Substitutions in a minibinder against a HIT domain-containing protein

The surface covered by the binder lay near the C-terminus of a HIT domain-containing protein from a Candidatus Saccharibacteria bacterium. It took in the target's last helix, the acidic tail beyond it, and a neighbouring hydrophobic patch. All structures and outcomes described here were computed, and none was measured in an experiment.

Target sequence: METKNDGQDVVVLETQYWRASLVSDQRSLGRMFVTLLEHKESLSELNEAEFRDLLFVTKSLEGSLRETYQPTHFNWSCLMNNAVRDCQPTHVHWHLHPRYDREVIVNGETFIDGNDDKIPHHASPETLEIIRSDLVNNIPEDI

Starting minibinder, 65 residues: QELSEKVEKAFRQAIAILRAMRENGPDGGEQARVIAKARYEDLTPEEREEHDRLLAEALAKAEQQ

In the starting design, binder helix 2 set Gln31, Val34 and Ile35 around target Phe56, while its Arg39 and Asp42 made polar contacts near the end of the target's last helix. From binder helix 1, Lys6, Lys9 and Arg12 reached target Ser133, Asn137 and Glu141, respectively. A script chose the substitutions, and each step was made on the incumbent, the best design so far, and compared with it.

Step 1 combined E5D and A14S in helix 1, and the model rated the result more likely to bind. Binder Glu5 had grazed target Asn137, whereas the shorter Asp5 made no lasting contact, nor did position 14 before or after. Elsewhere, binder Arg39 and Asp42 gained contacts with target Asn137, and Asp42 no longer sat near the like charge of target Glu129. The benefit may therefore have been indirect, and it could not be assigned to either substitution. Both were carried forward.

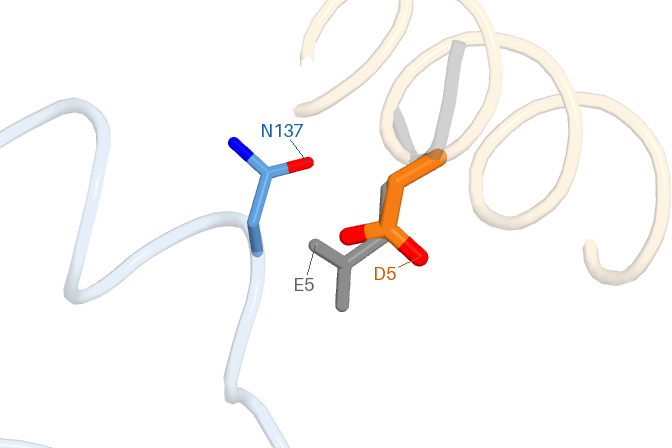
E5D near target Asn137, with the old side chain in gray, the new one in orange and target residues in blue. Each close-up shows one of several predicted models, with close polar atoms joined by dashes; only those that persist from model to model count as bonds in the text.

Step 2, Q13H in helix 1, left the design less likely to bind by the model. Histidine lay against target Glu141 as glutamine had, but binder Arg39 lost its salt bridge to that glutamate, and the new contacts with target Asn137 disappeared. The stiffer ring may have disturbed the tail. Gln13 stayed.

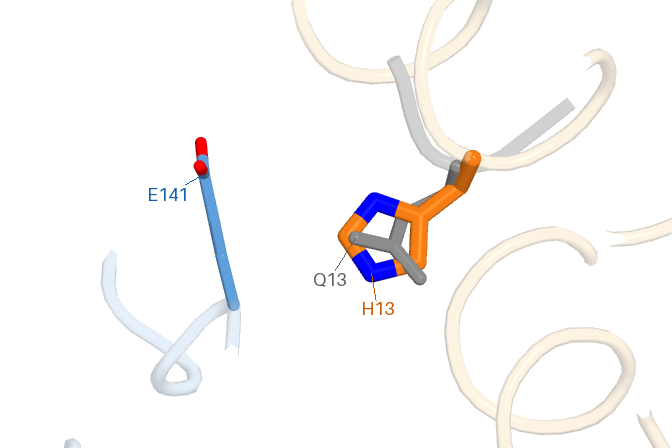
Q13H beside target Glu141.

With A38L and R39A in helix 2, step 3 was predicted to be far less likely to bind and was discarded. Binder Ala38 had rested on target Val136, and Arg39 had hydrogen-bonded to the backbone of target Val136, Asn137 and Ile139. The variant could not be placed reliably. Losing those bonds, crowding the site with leucine, or both could have been responsible.

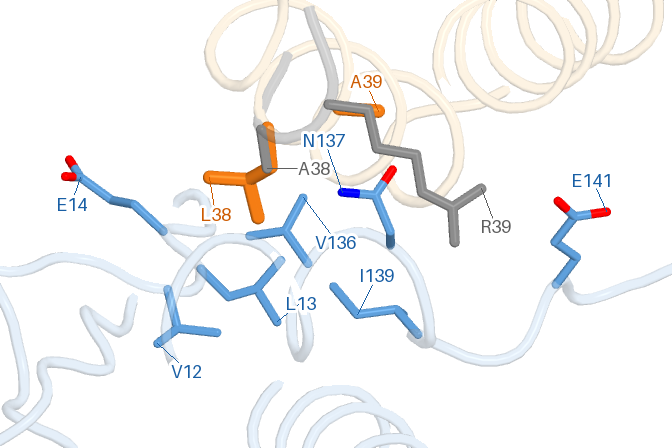
A38L and R39A overlaid on the earlier pose, near target Leu13, Val136, Asn137, Ile139 and Glu141.

Step 4 introduced V34R in helix 2, which made binding far less likely in the model. Valine had nestled among target Leu13, Thr15 and Phe56, and with arginine no dependable complex emerged. A long, charged side chain probably could not settle into this largely nonpolar patch, so valine was retained.

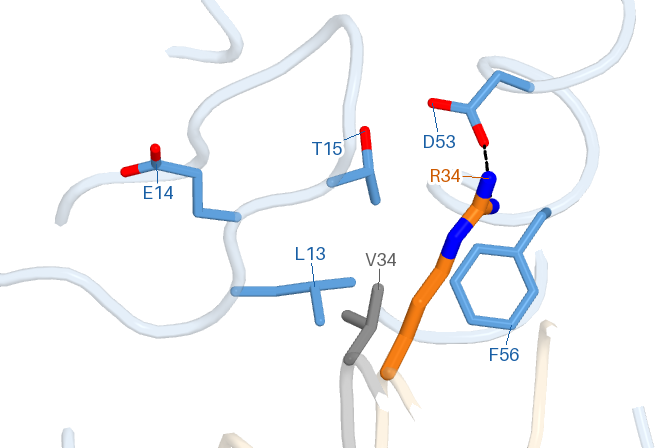
V34R among target Leu13, Glu14, Thr15, Asp53 and Phe56.

Step 5 paired Q31I with A38E, and the model judged it far less likely to bind. Binder Gln31 had touched target Phe56, and Ala38 target Val136, but the variant's position was uncertain. Pressing a carboxylate against valine was a plausible cost, although the isoleucine could also have contributed. Neither was kept.

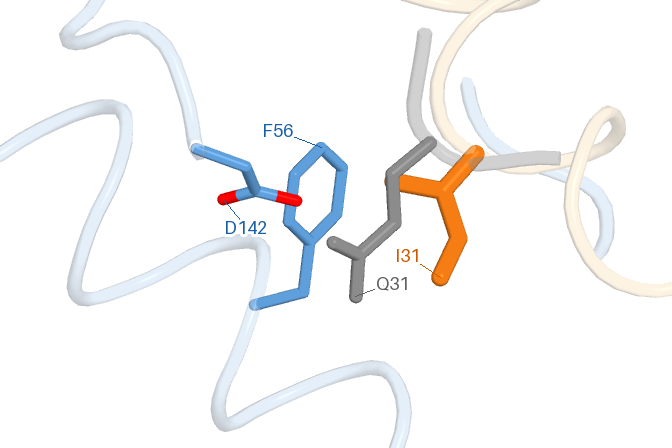
Q31I overlaid on the earlier pose, with target Phe56 and Asp142.

After K9E in step 6, the design was less likely to bind by the model and was set aside. Lys9, in binder helix 1, had leaned on target Asn137 and hydrogen-bonded to its backbone. The variant docked differently, with Glu9 just brushing target Pro89. Glutamate cannot donate a hydrogen bond as lysine does, and its charge may have been unwelcome near the acidic tail.

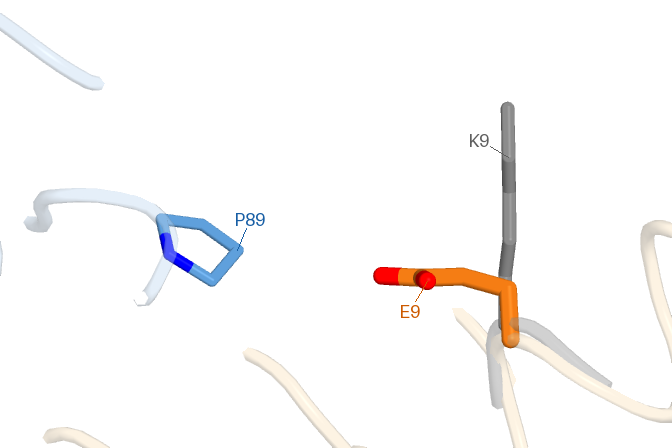
K9E near target Pro89, with the old binder overlaid on the new pose.

Step 7 brought Q31R and V34R together, and modelled binding became far less likely. Both original side chains had met target Phe56, and the variant had no trustworthy placement. Because V34R alone had done the same, this rejected pair said little about arginine at position 31.

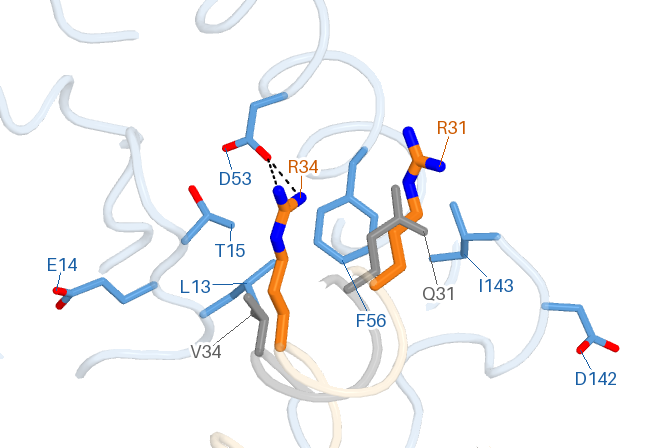
Q31R and V34R with target Leu13, Thr15, Asp53, Phe56 and Asp142.

Step 8 made the substitution R39K, and the model found the design far more likely to bind. Lysine kept the hydrogen bonds to the backbone of target Asn137 and Ile139 and lay along Val136, Asn137 and Ile139. It gave up arginine's bond to the Val136 backbone and its salt bridge with Glu141. Binder Asp5 gained a hydrogen bond to target Asn137, while binder Lys9 and Asp42 lost theirs. Backbone carbonyls at the end of a helix attract positive groups, and lysine's compact tip may have fitted them better, though the contacts did not explain so large a gain. This became the incumbent.

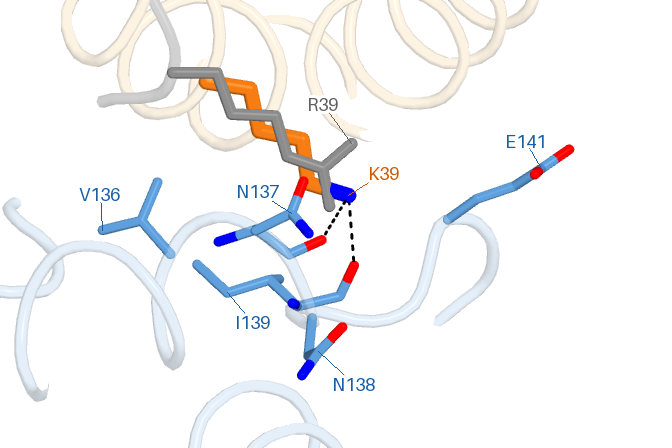
R39K beside target Val136, Asn137, Asn138, Ile139 and Glu141.

In step 9, D5H and V34Y gave a design that the model considered less likely to bind. Binder His5 lost the aspartate's hydrogen bond to target Asn137. Tyr34 touched target Thr15 and Gln16 but no longer Leu13 or Phe56, suggesting that the ring was too large for valine's niche. Either loss could have mattered, and the incumbent stood.

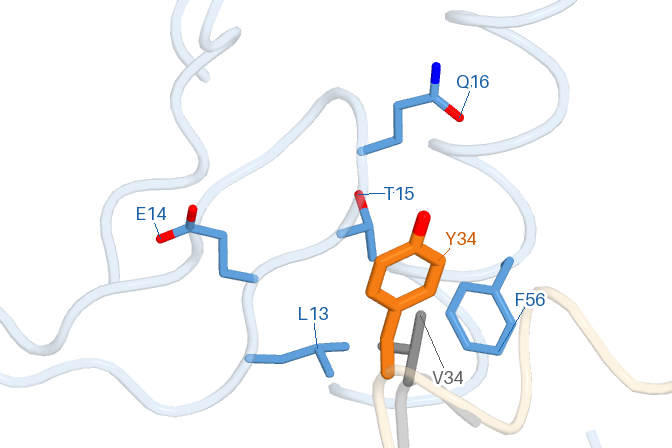
V34Y with target Leu13, Thr15, Gln16 and Phe56.

Step 10, K39R with D42S, came out far less likely to bind in the prediction and was dropped. Arginine recovered its salt bridge with target Glu141. Binder Asp42 had paired with target Arg132 and hydrogen-bonded to Ser133, whereas serine only skimmed Arg132 and Val136. Reversing step 8 probably accounted for some of the decline, leaving serine's share unknown.

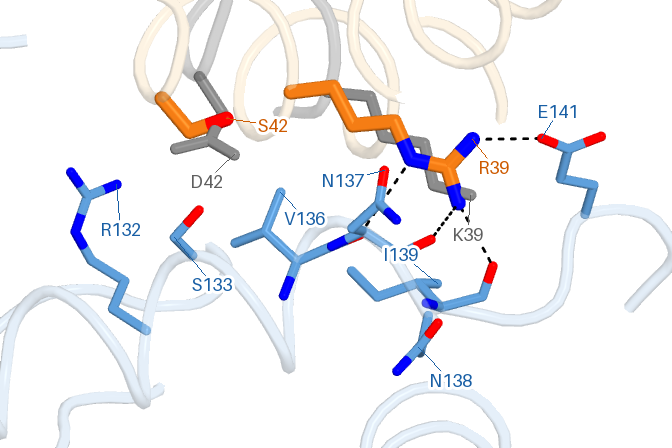
K39R and D42S with target Arg132, Ser133, Val136, Asn137 and Glu141.

For E30D and K39P in step 11, the model made binding far less likely. Binder Glu30 had been only marginally in contact with target Gln16, while Lys39 had held the target backbone. No reliable arrangement was found. Proline was the likelier culprit, since it cannot donate those hydrogen bonds and tends to break helices, but it was not tried alone. Both were discarded.

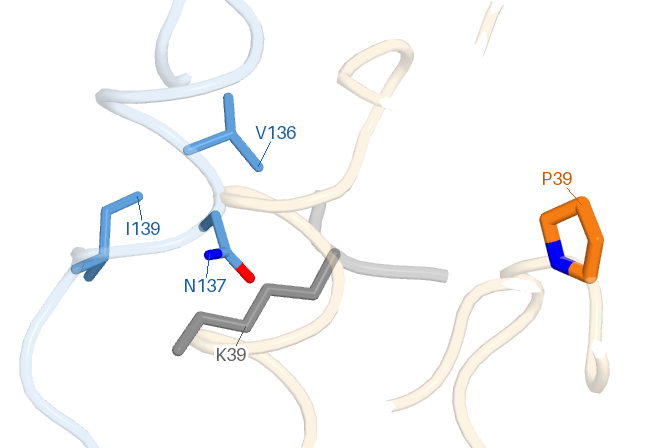
K39P overlaid on the earlier pose, with target Val136, Asn137 and Ile139.

Step 12 tried K6Q and I35L, a pair far less likely to bind according to the model. Binder Lys6 had hydrogen-bonded to target Ser133, and Ile35 had sat against target Phe56 and Ile139. The variant could not be docked with any certainty and was not kept. The lost charge, the shifted branch of the hydrophobic side chain, or both may have mattered.

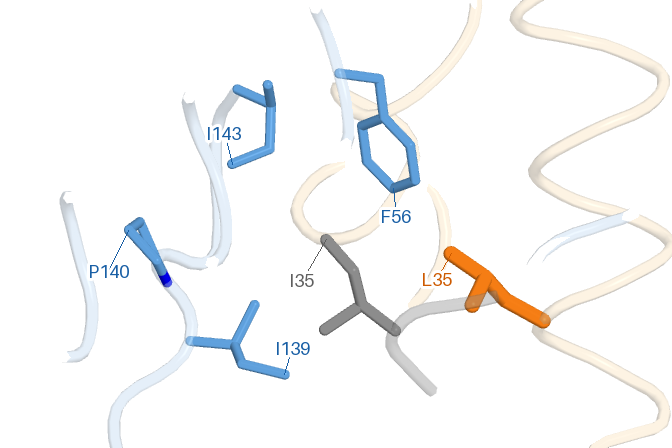
I35L overlaid on the earlier pose, among target Phe56, Ile139, Pro140 and Ile143.

Step 13 placed Q31R and D42I in helix 2, and by the model the design was more likely to bind. Arg31 kept the contact with target Phe56 and also reached Asp142 in the acidic tail, as binder Ile35 now did. Ile42 gave up the salt bridge to target Arg132 and the hydrogen bond to Ser133, lying instead across Ser133, Val136 and Asn137. It also removed a negative charge from beside target Glu129. Better charge matching and nonpolar contact could each have helped, and the two substitutions entered the incumbent together.

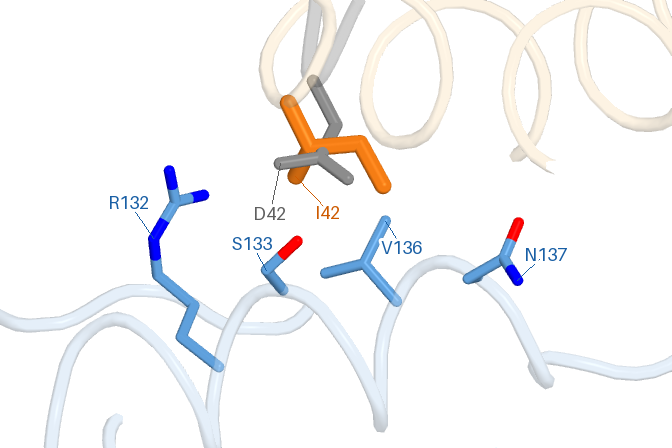
D42I with target Arg132, Ser133, Val136 and Asn137.

R12Y and E41K, in step 14, lowered the predicted likelihood of binding. Binder Arg12 had formed a salt bridge with target Glu141, which the neutral tyrosine scarcely reached. In helix 2, Lys41 lost the faint contact that glutamate had made with target Arg132. Each substitution removed a charge complementary to the nearby target, a plausible reason for the result, and neither was retained.

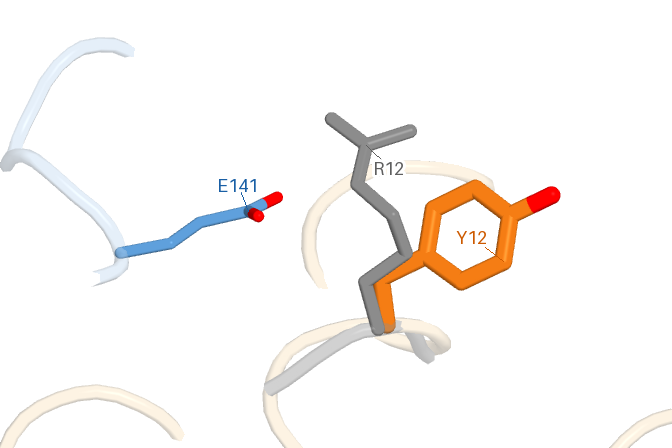
R12Y beside target Glu141.

Step 15 combined K39R with E41Y and was far less likely to bind by the model. Tyr41 made fuller contact with target Arg132 than glutamate had, and Arg39 again bridged to target Glu141. In helix 1, however, Lys9 lost a hydrogen bond to target Asn138, and Gln13 lost one to the backbone of target Asp142. The outcome agreed with a preference for lysine at position 39, although tyrosine's effect was not isolated. The incumbent was unchanged.

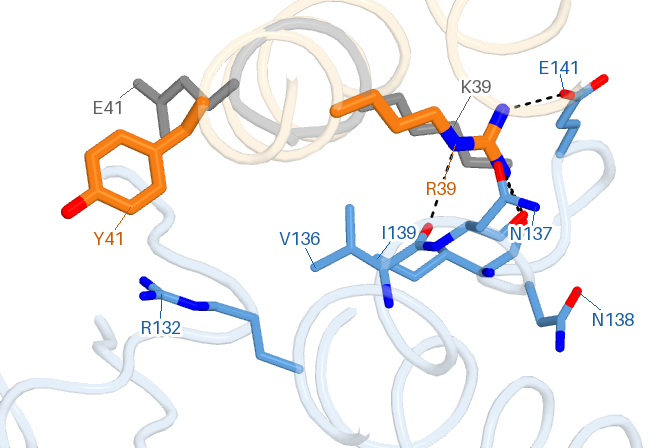
K39R and E41Y with target Arg132, Val136, Asn137, Ile139 and Glu141.

In step 16, A32L and K39S made the design far less likely to bind in the model. Leu32 reached target Glu141, where alanine had only brushed Asp142. Ser39 hardly met target Val136 and made none of lysine's backbone hydrogen bonds, and binder Asp5 and Lys9 also lost bonds. Serine was probably too short for this site, though leucine may have shared the cost. The pair was rejected.

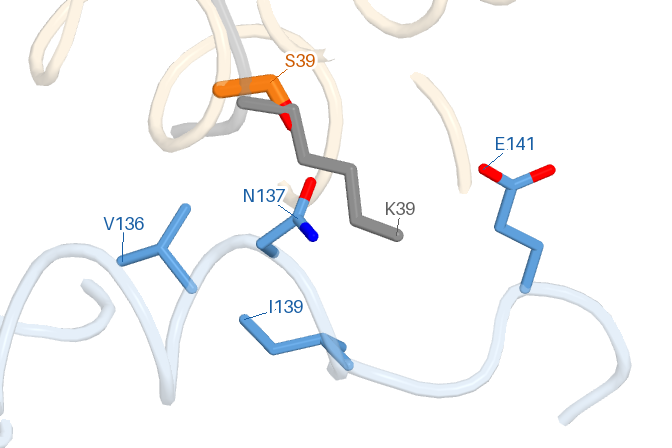
K39S with target Val136, Asn137, Ile139 and Glu141.

Step 17, A16T in helix 1, left the design about as likely to bind as before, by the model. Alanine had lightly touched target Asp142 and Ile143, and threonine sat more fully against Ile143. Extra contact at the very end of the target chain apparently added little, and Ala16 remained.

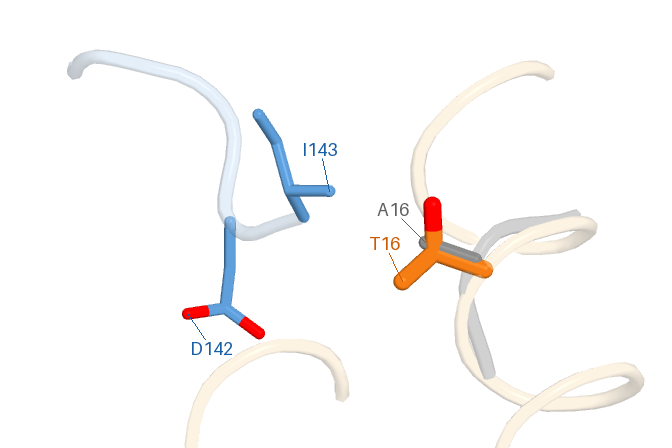
A16T beside target Asp142 and Ile143.

Step 18 introduced A32F and I42D, and the model rated the variant far less likely to bind. Phe32 made only glancing contact with target Glu141 and Asp142, little more than alanine had. Asp42 regained its polar bonds to target Arg132 and Ser133, but lost isoleucine's contacts with Val136 and Asn137 and again lay near Glu129. This fitted a preference for isoleucine, although bulk at position 32 could also have hurt. Neither was adopted.

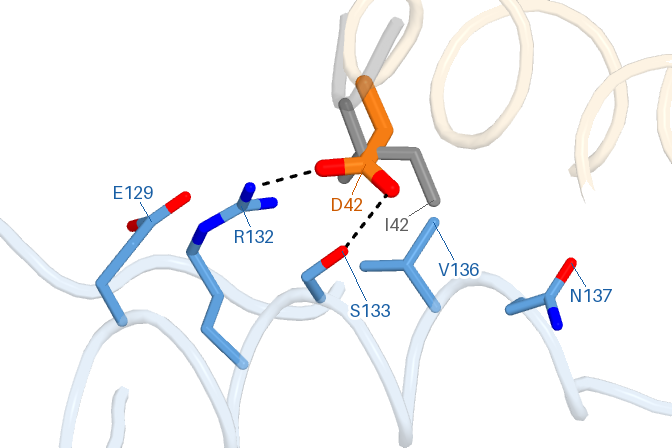
I42D with target Glu129, Arg132, Ser133, Val136 and Asn137.

The best design overall was the incumbent from step 13, carrying E5D, A14S, Q31R, R39K and D42I. By the model it was far more likely to bind than the starting design, and its interface was predicted with confidence.

Final sequence: QELSDKVEKAFRQSIAILRAMRENGPDGGERARVIAKAKYEILTPEEREEHDRLLAEALAKAEQQ

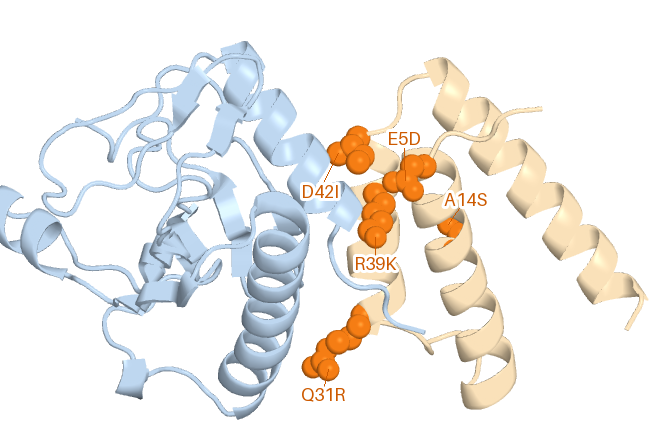
The whole final complex, with the target in pale blue, the binder in pale orange and side chains that differ from the start as orange spheres.

Against this target, the predictions favored an interface carried by binder helix 2. Its nonpolar centre was a compact Val34 against target Leu13, Thr15 and Phe56, with Ile35 against Phe56 and Ile139. The clearest gain came from lysine at binder position 39, bonding to the backbone where the target's last helix ends. Arginine at 31 and isoleucine at 42 were favored as a pair. Helix 1 supplied polar support, with Asp5, Lys6 and Lys9 facing the target helix and Arg12 and Gln13 facing the acidic tail.

The predictions argued directly against arginine at binder position 34, glutamate at 9 and histidine at 13, and against returning to arginine at 39 despite its extra salt bridge. Larger side chains at 32 or 38, tyrosine at 12 or 34, leucine at 35, and short residues or proline at 39 also looked best avoided, though each of these was tried only alongside another substitution.